Fitting a nanobody to a PatA-like domain

How does a binder grip a surface where greasy side chains lie among charged ones? It has to cover the former without stranding the latter away from water. That is the problem posed by this PatA-like N-terminal domain-containing protein from Deferribacter, shown here as what may be a single domain. All structures and binding outcomes come from computed models, not measurements.

Target: MVRKVEHYWKSRSYIYLLRDGEKILNATGNVISRIGDIAVRKGYITENQLRKALEIQQKAPFIRLGEILVEQGFINERQLEEIINEQIKEALQLIDNWEYCNYEEKIL

Starting nanobody: DVQLVESGGGLVQPGGSLRLSCAASGRSISDYLMGWFRQAPGKAREFVVAIDSDGKTYDAVSLEGRFTISRDNAKNTVYLQINSLRPEDTAVYYCASLPEILRLFGYYSSDLVYWGQGTLVTVSS

In silico complex, binder last:
């Protein structure tokens, strides 16, 4: 029931997790795949569609890329959820591989 | 939660200038992406300009640099300077906030962006 952001880092590598209780809602970091790259790799969108979505986000920086992809009809909500879950999986695997890392959290 | 209150709207002449304020309370905005949006009658809300925690600004290209955002973290306030006002700038202007670190996350705007109630700017024709 309590949302928090966890920040894990080691040297120049960092990972953020968004949690709601025990559930992980999202992940990001400079060592995990980006949403757009995963969408292309999964075959959900083309490189041209990704570029168009990124151009739109440049004009609307408050709107996250995943939302733009859905609103343009390039992916649906289920596909977006699958992409986010892959980012979460990557983040957890990397954190598990770190024998030592720094940690801080901010309760939202 | 962050609470946002806009002020400074009013009736202005074409070619004039206006400064809007967005006072934040509840939390410090020093780690927030802050922005201005506007909604003209009968139109969808549109992005105007934003400023991140480092002071970097992002503006809508179509607005030709007439809109300048600034922040004063000590006063927990964000400002919008509107220059060379035109009748098409008539709209309700909304201040909005997003926690900075979430810029790198996927997010739903309804969950993460907090809005003020808005302040009306009317540019007489």
């Amino acid at each position: 029931m309590v949302r928090k952001v966890e920040h894990y880092w080691k040297s120049r590598s960092y990972i953020y997790l968004l949690r709601d209780g025990e559930k992980i809602l999202n992940a990001t970091g400079n060592v995990i795949s980006r949403i757009g790259d995963i969408a292309v790799r999964k075959g959900y969108i083309t490189e041209n569609q990704l570029r168009k979505a990124l151009e739109i986000q440049q004009k609307a920086p408050f709107i996250r890329l995943g939302e733009i992809l859905v609103e343009q009809g390039f992916i649906n909500e289920r596909q977006l959820e699958e992409i986010i879950n892959e980012q979460i999986k990557e983040a957890l695997q990397l954190i598990d591989n770190w024998e030592y890392c720094n940690y801080e959290e901010k309760i939202l | 939660d962050v609470q946002l209150v806009e002020s400074g709207g009013g009736l202005v002449q074409p070619g004039g200038s206006l400064r809007l304020s967005c006072a934040a309370s509840g939390r410090s905005i020093s780690d927030y992406l802050m922005g201005w949006f506007r909604q003209a009658p009968g139109k969808a809300r549109e992005f105007v300009v934003a400023i991140d925690s480092d002071g970097k600004t992002y503006d809508a290209v179509s607005l030709e640099g007439r809109f300048t955002i600034s922040r004063d973290n000590a006063k927990n306030t964000v400002y919008l300077q509107i220059n060379s006002l035109r009748p098409e700038d008539t709209a309700v202007y909304y201040c909005a906030s997003l926690p900075e670190i979430l810029r790198l996350f996927g997010y739903y705007s309804s969950d993460l962006v907090y809005w003020g109630q808005g302040t009306l700017v009317t540019v007489s024709s």

Numbering runs sequentially along each chain, not by an antibody scheme. Swapped residues are always the binder's, and the partners they touch are the target's.

The starting nanobody has no reliable pose, so its contacts are unknown. Is Y58W, in CDR2, a good idea or a bad one? Neither, really: predicted binding holds steady. The larger ring leaves the pose unresolved, and the starting design stays.

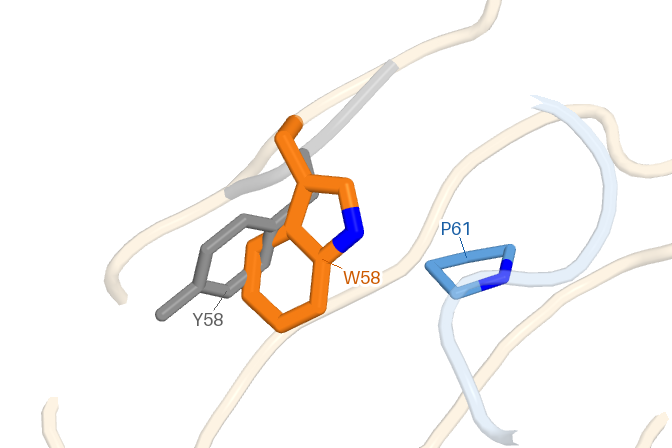
Y58W near target Pro61, with the old binder overlaid on the new pose; old side chains are gray, new ones orange and target residues blue. These views use one predicted model apiece and draw its polar contacts as dashes; only those that persist from model to model count as bonds in the text.

Which better describes the candidate with L33F, Y58R and F105K, one swap in each CDR: a stronger binder or a weaker one? A weaker one, by prediction. With no dependable pose before or after, contacts cannot say why.

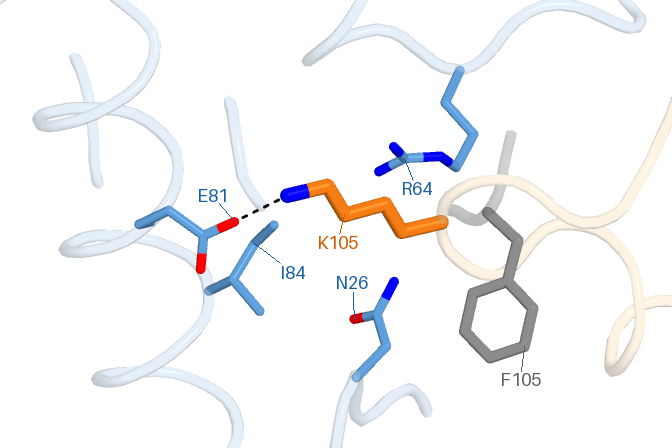
F105K near target Asn26, Arg64 and Ile84, with the old binder overlaid on the new pose.

In which direction do L98P, G106L and Y107W, all in the still unplaced CDR3, push binding? Downward, in the model. Adding proline and removing glycine may restrict the loop, but no pose emerges to support that guess.

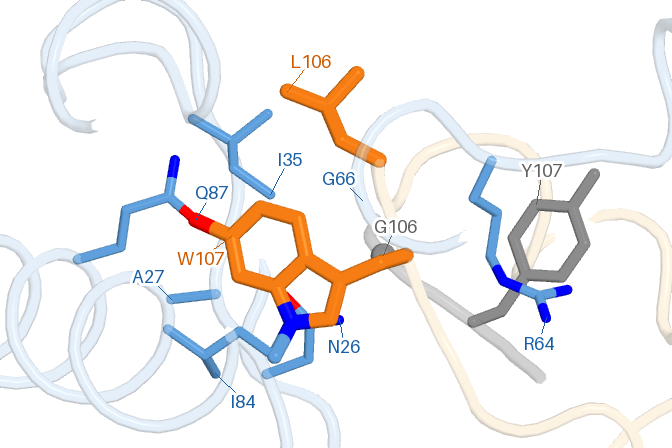
Y107W and G106L near target Asn26, Ile35 and Ile84.

Are S97N, F105R and G106V, in the same loop, a good idea? No, predicted binding drops. The pose remains uncertain and the cause unclear.

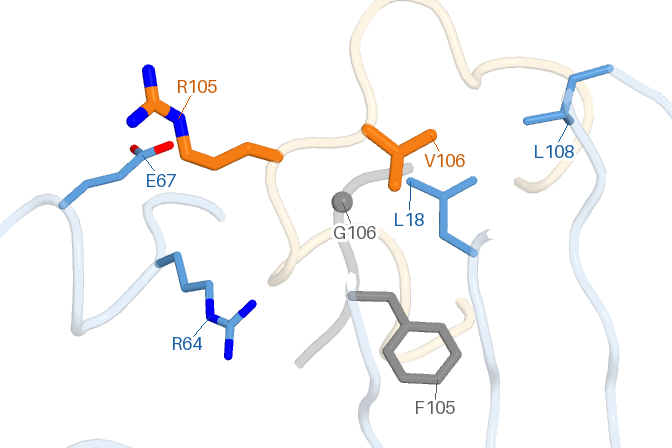
F105R and G106V near target Leu18, Arg64 and Glu67, with the old binder overlaid on the new pose.

Leu98 in CDR3 has no known partner either. Does L98Y make a stronger or a weaker binder? A stronger one, the model predicts. A credible pose appears, with Tyr98 against target Phe62, suggesting that ring-on-ring packing helps seat the loop. This becomes the best design so far.

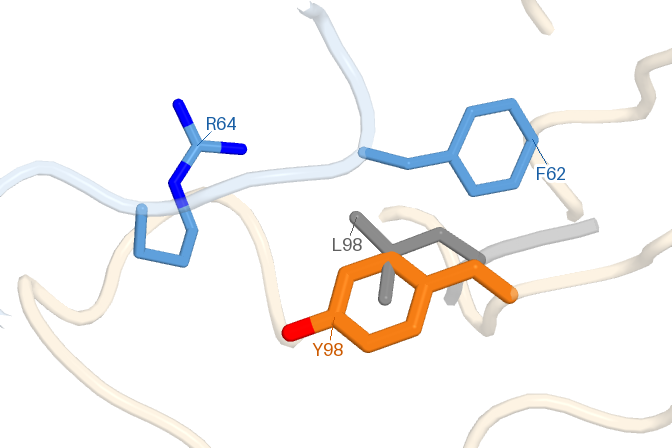
L98Y near target Phe62 and Arg64.

Asp31 in CDR1 forms a salt bridge with target Lys106. In CDR3, Arg103 sits near the like-charged Arg64, and Gly106 makes backbone hydrogen bonds with Leu65 and Gly66. Where do D31G, R103K and G106F push binding? Nowhere; the prediction stays put. The salt bridge goes, Lys103 only grazes Arg64, and Phe106 keeps the backbone bonds while packing against Arg34, Ile35 and Leu65. Gains and losses may cancel, and the swaps are not kept.

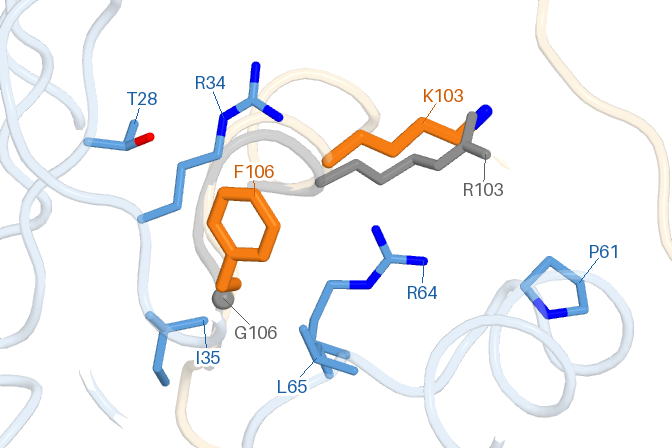
G106F and R103K near target Arg34, Ile35 and Arg64.

Leu33 rests on target Pro61 and Phe62, Tyr98 on Phe62, and Phe105 on a strand surface made of Val5, Tyr16, Leu17, Leu18, Asn26, Ala27 and Thr28. Are L33I, Y98F and F105P a good idea or a bad one? Bad; predicted binding drops sharply and the pose dissolves. Proline cannot cover what phenylalanine did, making it a likely culprit, though three things change at once.

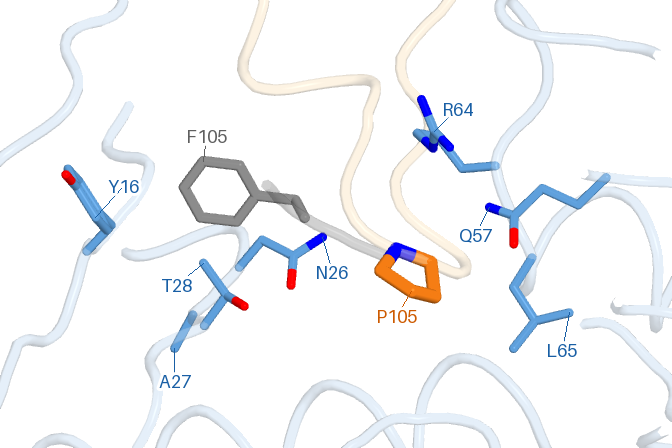
F105P overlaid on the earlier pose, near target Tyr16, Asn26 and Thr28.

With only that strand-facing ring replaced, is the F105H candidate stronger or weaker? Far weaker, by prediction, with no trustworthy pose. Histidine is aromatic too, but smaller and more polar, so this patch seems to need a large nonpolar face.

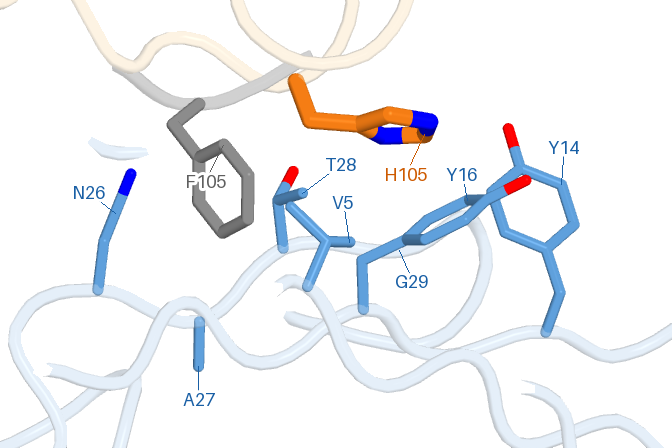
F105H near target Val5, Tyr16 and Ala27.

Ser109 in CDR3 just brushes target Arg3. Which way does S109Q move binding? Neither way, in the model. Gln109 reaches Leu18 and binder Tyr108 meets Glu67, but binder Pro99 leaves target Leu108. The exchange looks even, and serine stays.

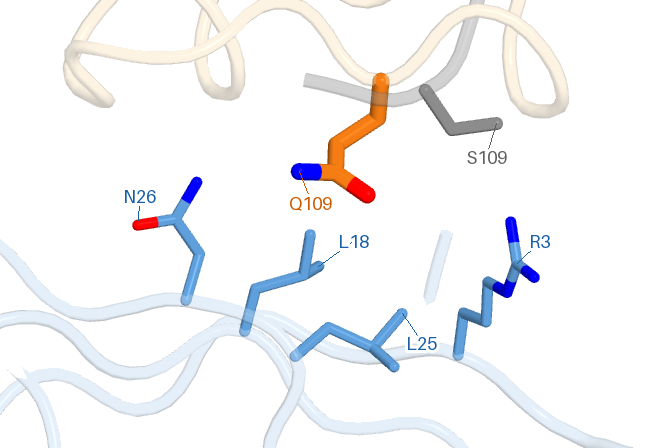
S109Q near target Arg3 and Leu18.

Tyr58 lies against target Pro61, and Pro99 against target Leu108. Binder Tyr108 packs on Arg64 and hydrogen-bonds to the Phe62 backbone. Are Y58W, P99D and Y108W a good idea? Yes, predicted affinity rises greatly. Trp58 covers Lys59 and Pro61 and bonds to the backbone of target Gln58. Asp99 keeps the leucine contact and forms a salt bridge with target Lys106. Trp108 stays on Arg64 without the old bond, while binder Tyr98 gains a bond to the Pro61 backbone. Broader packing and charge pairing probably contribute, but no swap can be singled out. All three join the best design so far.

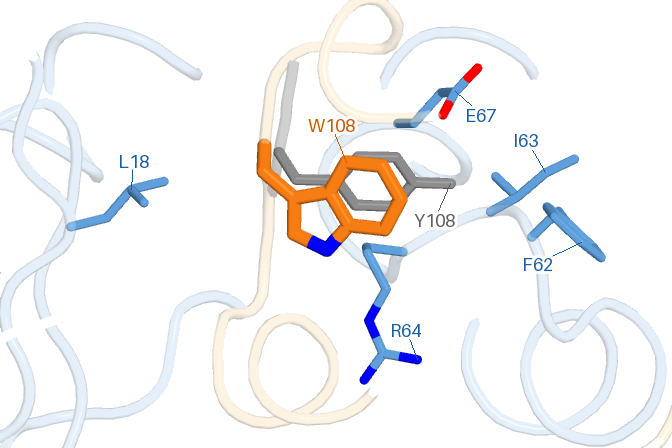
Y108W near target Phe62, Arg64 and Glu67.

Leu33 touches target Pro61 and Phe62. In CDR3, Leu104 packs on Tyr16 with its backbone bonded to Thr28, and Asp111 pairs with Arg3. Do L33M, L104R and D111W give a stronger or a weaker binder? Neither; it is predicted to bind equivalently. Met33 and Arg104 preserve the old contacts, Arg104 adds a hydrogen bond to Tyr16, and Trp111 trades the salt bridge for packing. These positions appear tolerant, but nothing is carried forward.

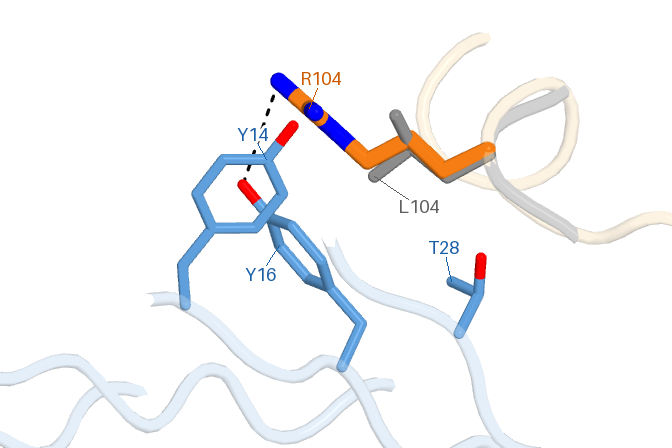
L104R near target Tyr14, Tyr16 and Thr28.

Asp54 in CDR2 has no steady partner, Gly106 holds target Leu65 and Gly66 through its backbone, and Val113 in CDR3 touches Phe62. In which direction do D54S, G106D and V113L push binding? Upward, by prediction. Asp106 retains the backbone bonds, forms a salt bridge with Arg34, and packs against Ile35 while bonding to its backbone. Ser54 still lacks a partner and Leu113 stays on Phe62, so the aspartate is the likeliest contributor, though it is not tested alone. This candidate is now the best design so far.

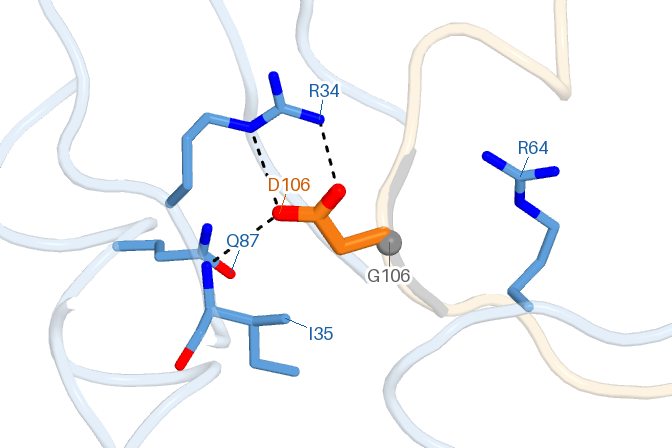
G106D near target Arg34 and Ile35.

Tyr98 engages target Pro61 and Phe62, Asp99 pairs with target Lys106, and Phe105 covers the strands. Good idea or bad: Y98F, D99N and F105Q? Bad; modelled binding plunges and no clear pose survives. A hydroxyl, a charge and a nonpolar ring all go, and losing the ring may be enough, as it is with histidine.

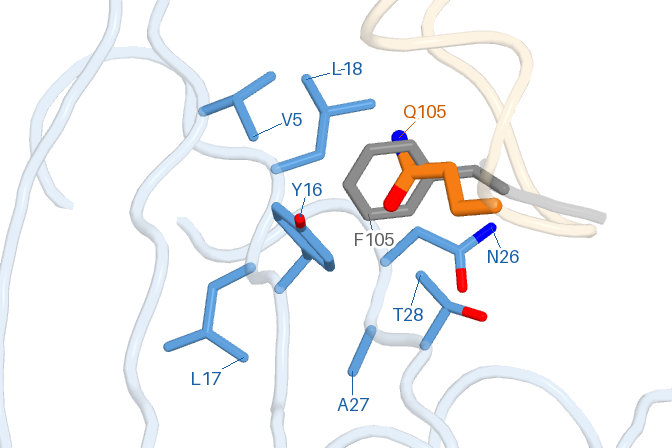
F105Q overlaid on the earlier pose, near target Val5, Tyr16 and Leu18.

Leu104 sits on target Tyr16 and Asp111 pairs with Arg3. Tyr107 packs against Gly66, Glu67, Leu80 and Ile84, its backbone bonded to Asn26. Is the candidate with L104N, Y107N and D111E stronger or weaker? Neither, the model says. Asn104 and Glu111 keep the old contacts. Asn107 loses Leu80 but keeps the Asn26 bond and adds one to the Glu67 backbone, perhaps making up for its smaller size. The swaps are set aside.

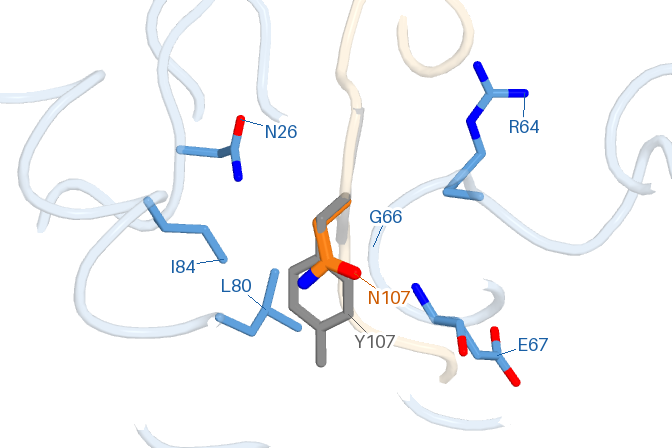
Y107N near target Asn26, Glu67 and Ile84.

Leu102 in CDR3 nestles against target Leu18 and Leu108. Where does L102N push binding? Steeply downward, by prediction. Asn102 scarcely reaches target Leu108, binder Asp99 loses packing, and binder Tyr98 loses its bond to Pro61. An amide probably suits this greasy spot poorly and unsettles the neighbouring loop.

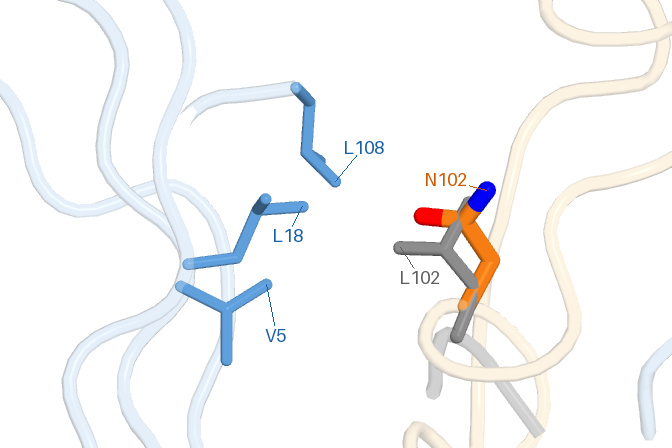
L102N near target Val5, Leu18 and Leu108.

Ile101 in CDR3 packs on target Val5 and Lys106, Leu104 on Tyr16, and Asp106 engages Arg34 and Ile35. Are I101Y, L104V and D106M a good idea? No, computed binding falls heavily and the pose becomes unreliable. Crowding by tyrosine, branching at valine or the lost salt bridge could each be responsible.

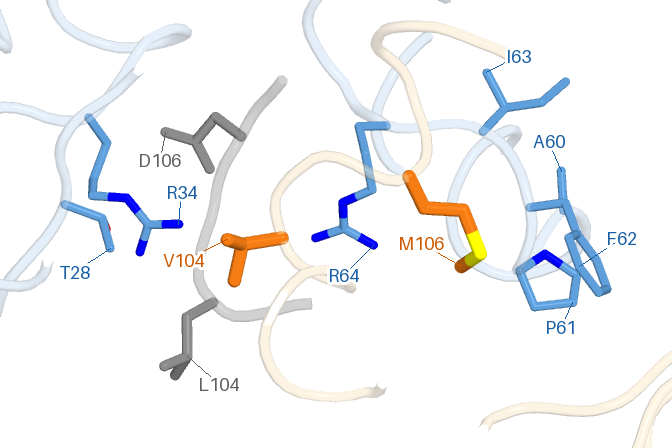
D106M and L104V overlaid on the earlier pose, near target Thr28, Arg34 and Arg64.

Gly35 in CDR1 skims target Phe62, Tyr107 lies on the helices with its backbone bonded to Asn26, and Trp108 rests on Arg64. Do G35L, Y107K and W108P make a stronger or a weaker binder? A much weaker one, in the model. Leu35 reaches Phe62 and Pro108 still meets Arg64. Lys107 pairs with Glu77 and touches Leu80, but loses its other partners, including Asn26. Binder Trp58 also lets go of target Gln58 and Lys59, suggesting a shifted fit that new salt bridges cannot repay.

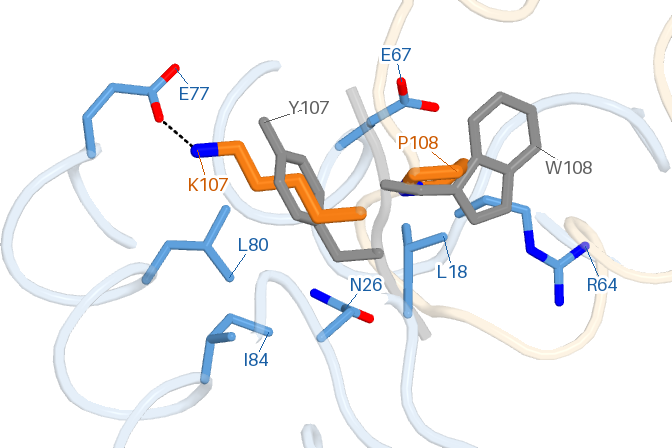
Y107K and W108P near target Arg64, Glu77 and Leu80.

The best design overall carries D54S, Y58W, L98Y, P99D, G106D, Y108W and V113L. Its modelled interface is confident, and its predicted binding far exceeds that of the starting nanobody.

Final nanobody: DVQLVESGGGLVQPGGSLRLSCAASGRSISDYLMGWFRQAPGKAREFVVAIDSSGKTWDAVSLEGRFTISRDNAKNTVYLQINSLRPEDTAVYYCASYDEILRLFDYWSSDLLYWGQGTLVTVSS

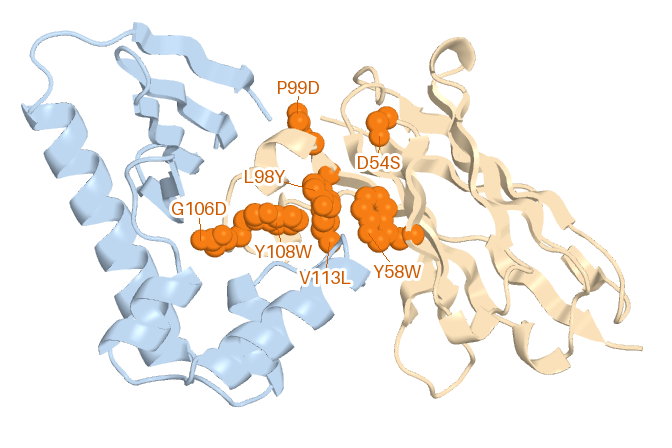
The final complex, with the target pale blue, the binder pale orange and the changed side chains as orange spheres.

So what does this target want? The predictions favor a CDR3 with nonpolar anchors: Phe105 across the strands and Leu102 against target Leu18 and Leu108. They also favor surrounding target Pro61 and Phe62 with the binder's Tyr98, Leu33, Trp58, Leu113 and framework Phe37 and Phe47.

With less certainty, because the swaps come in groups, they favor aspartates at binder positions 99 and 106, facing target Lys106 and Arg34, and tryptophan at 108 against target Arg64. Binder positions 104, 107 and 111 allow some variety, though the backbone bonds from 104 and 107 seem worth preserving. Above all, the predictions argue against polar replacements for binder Leu102 and Phe105, and every candidate that introduces a proline into CDR3 also fares worse.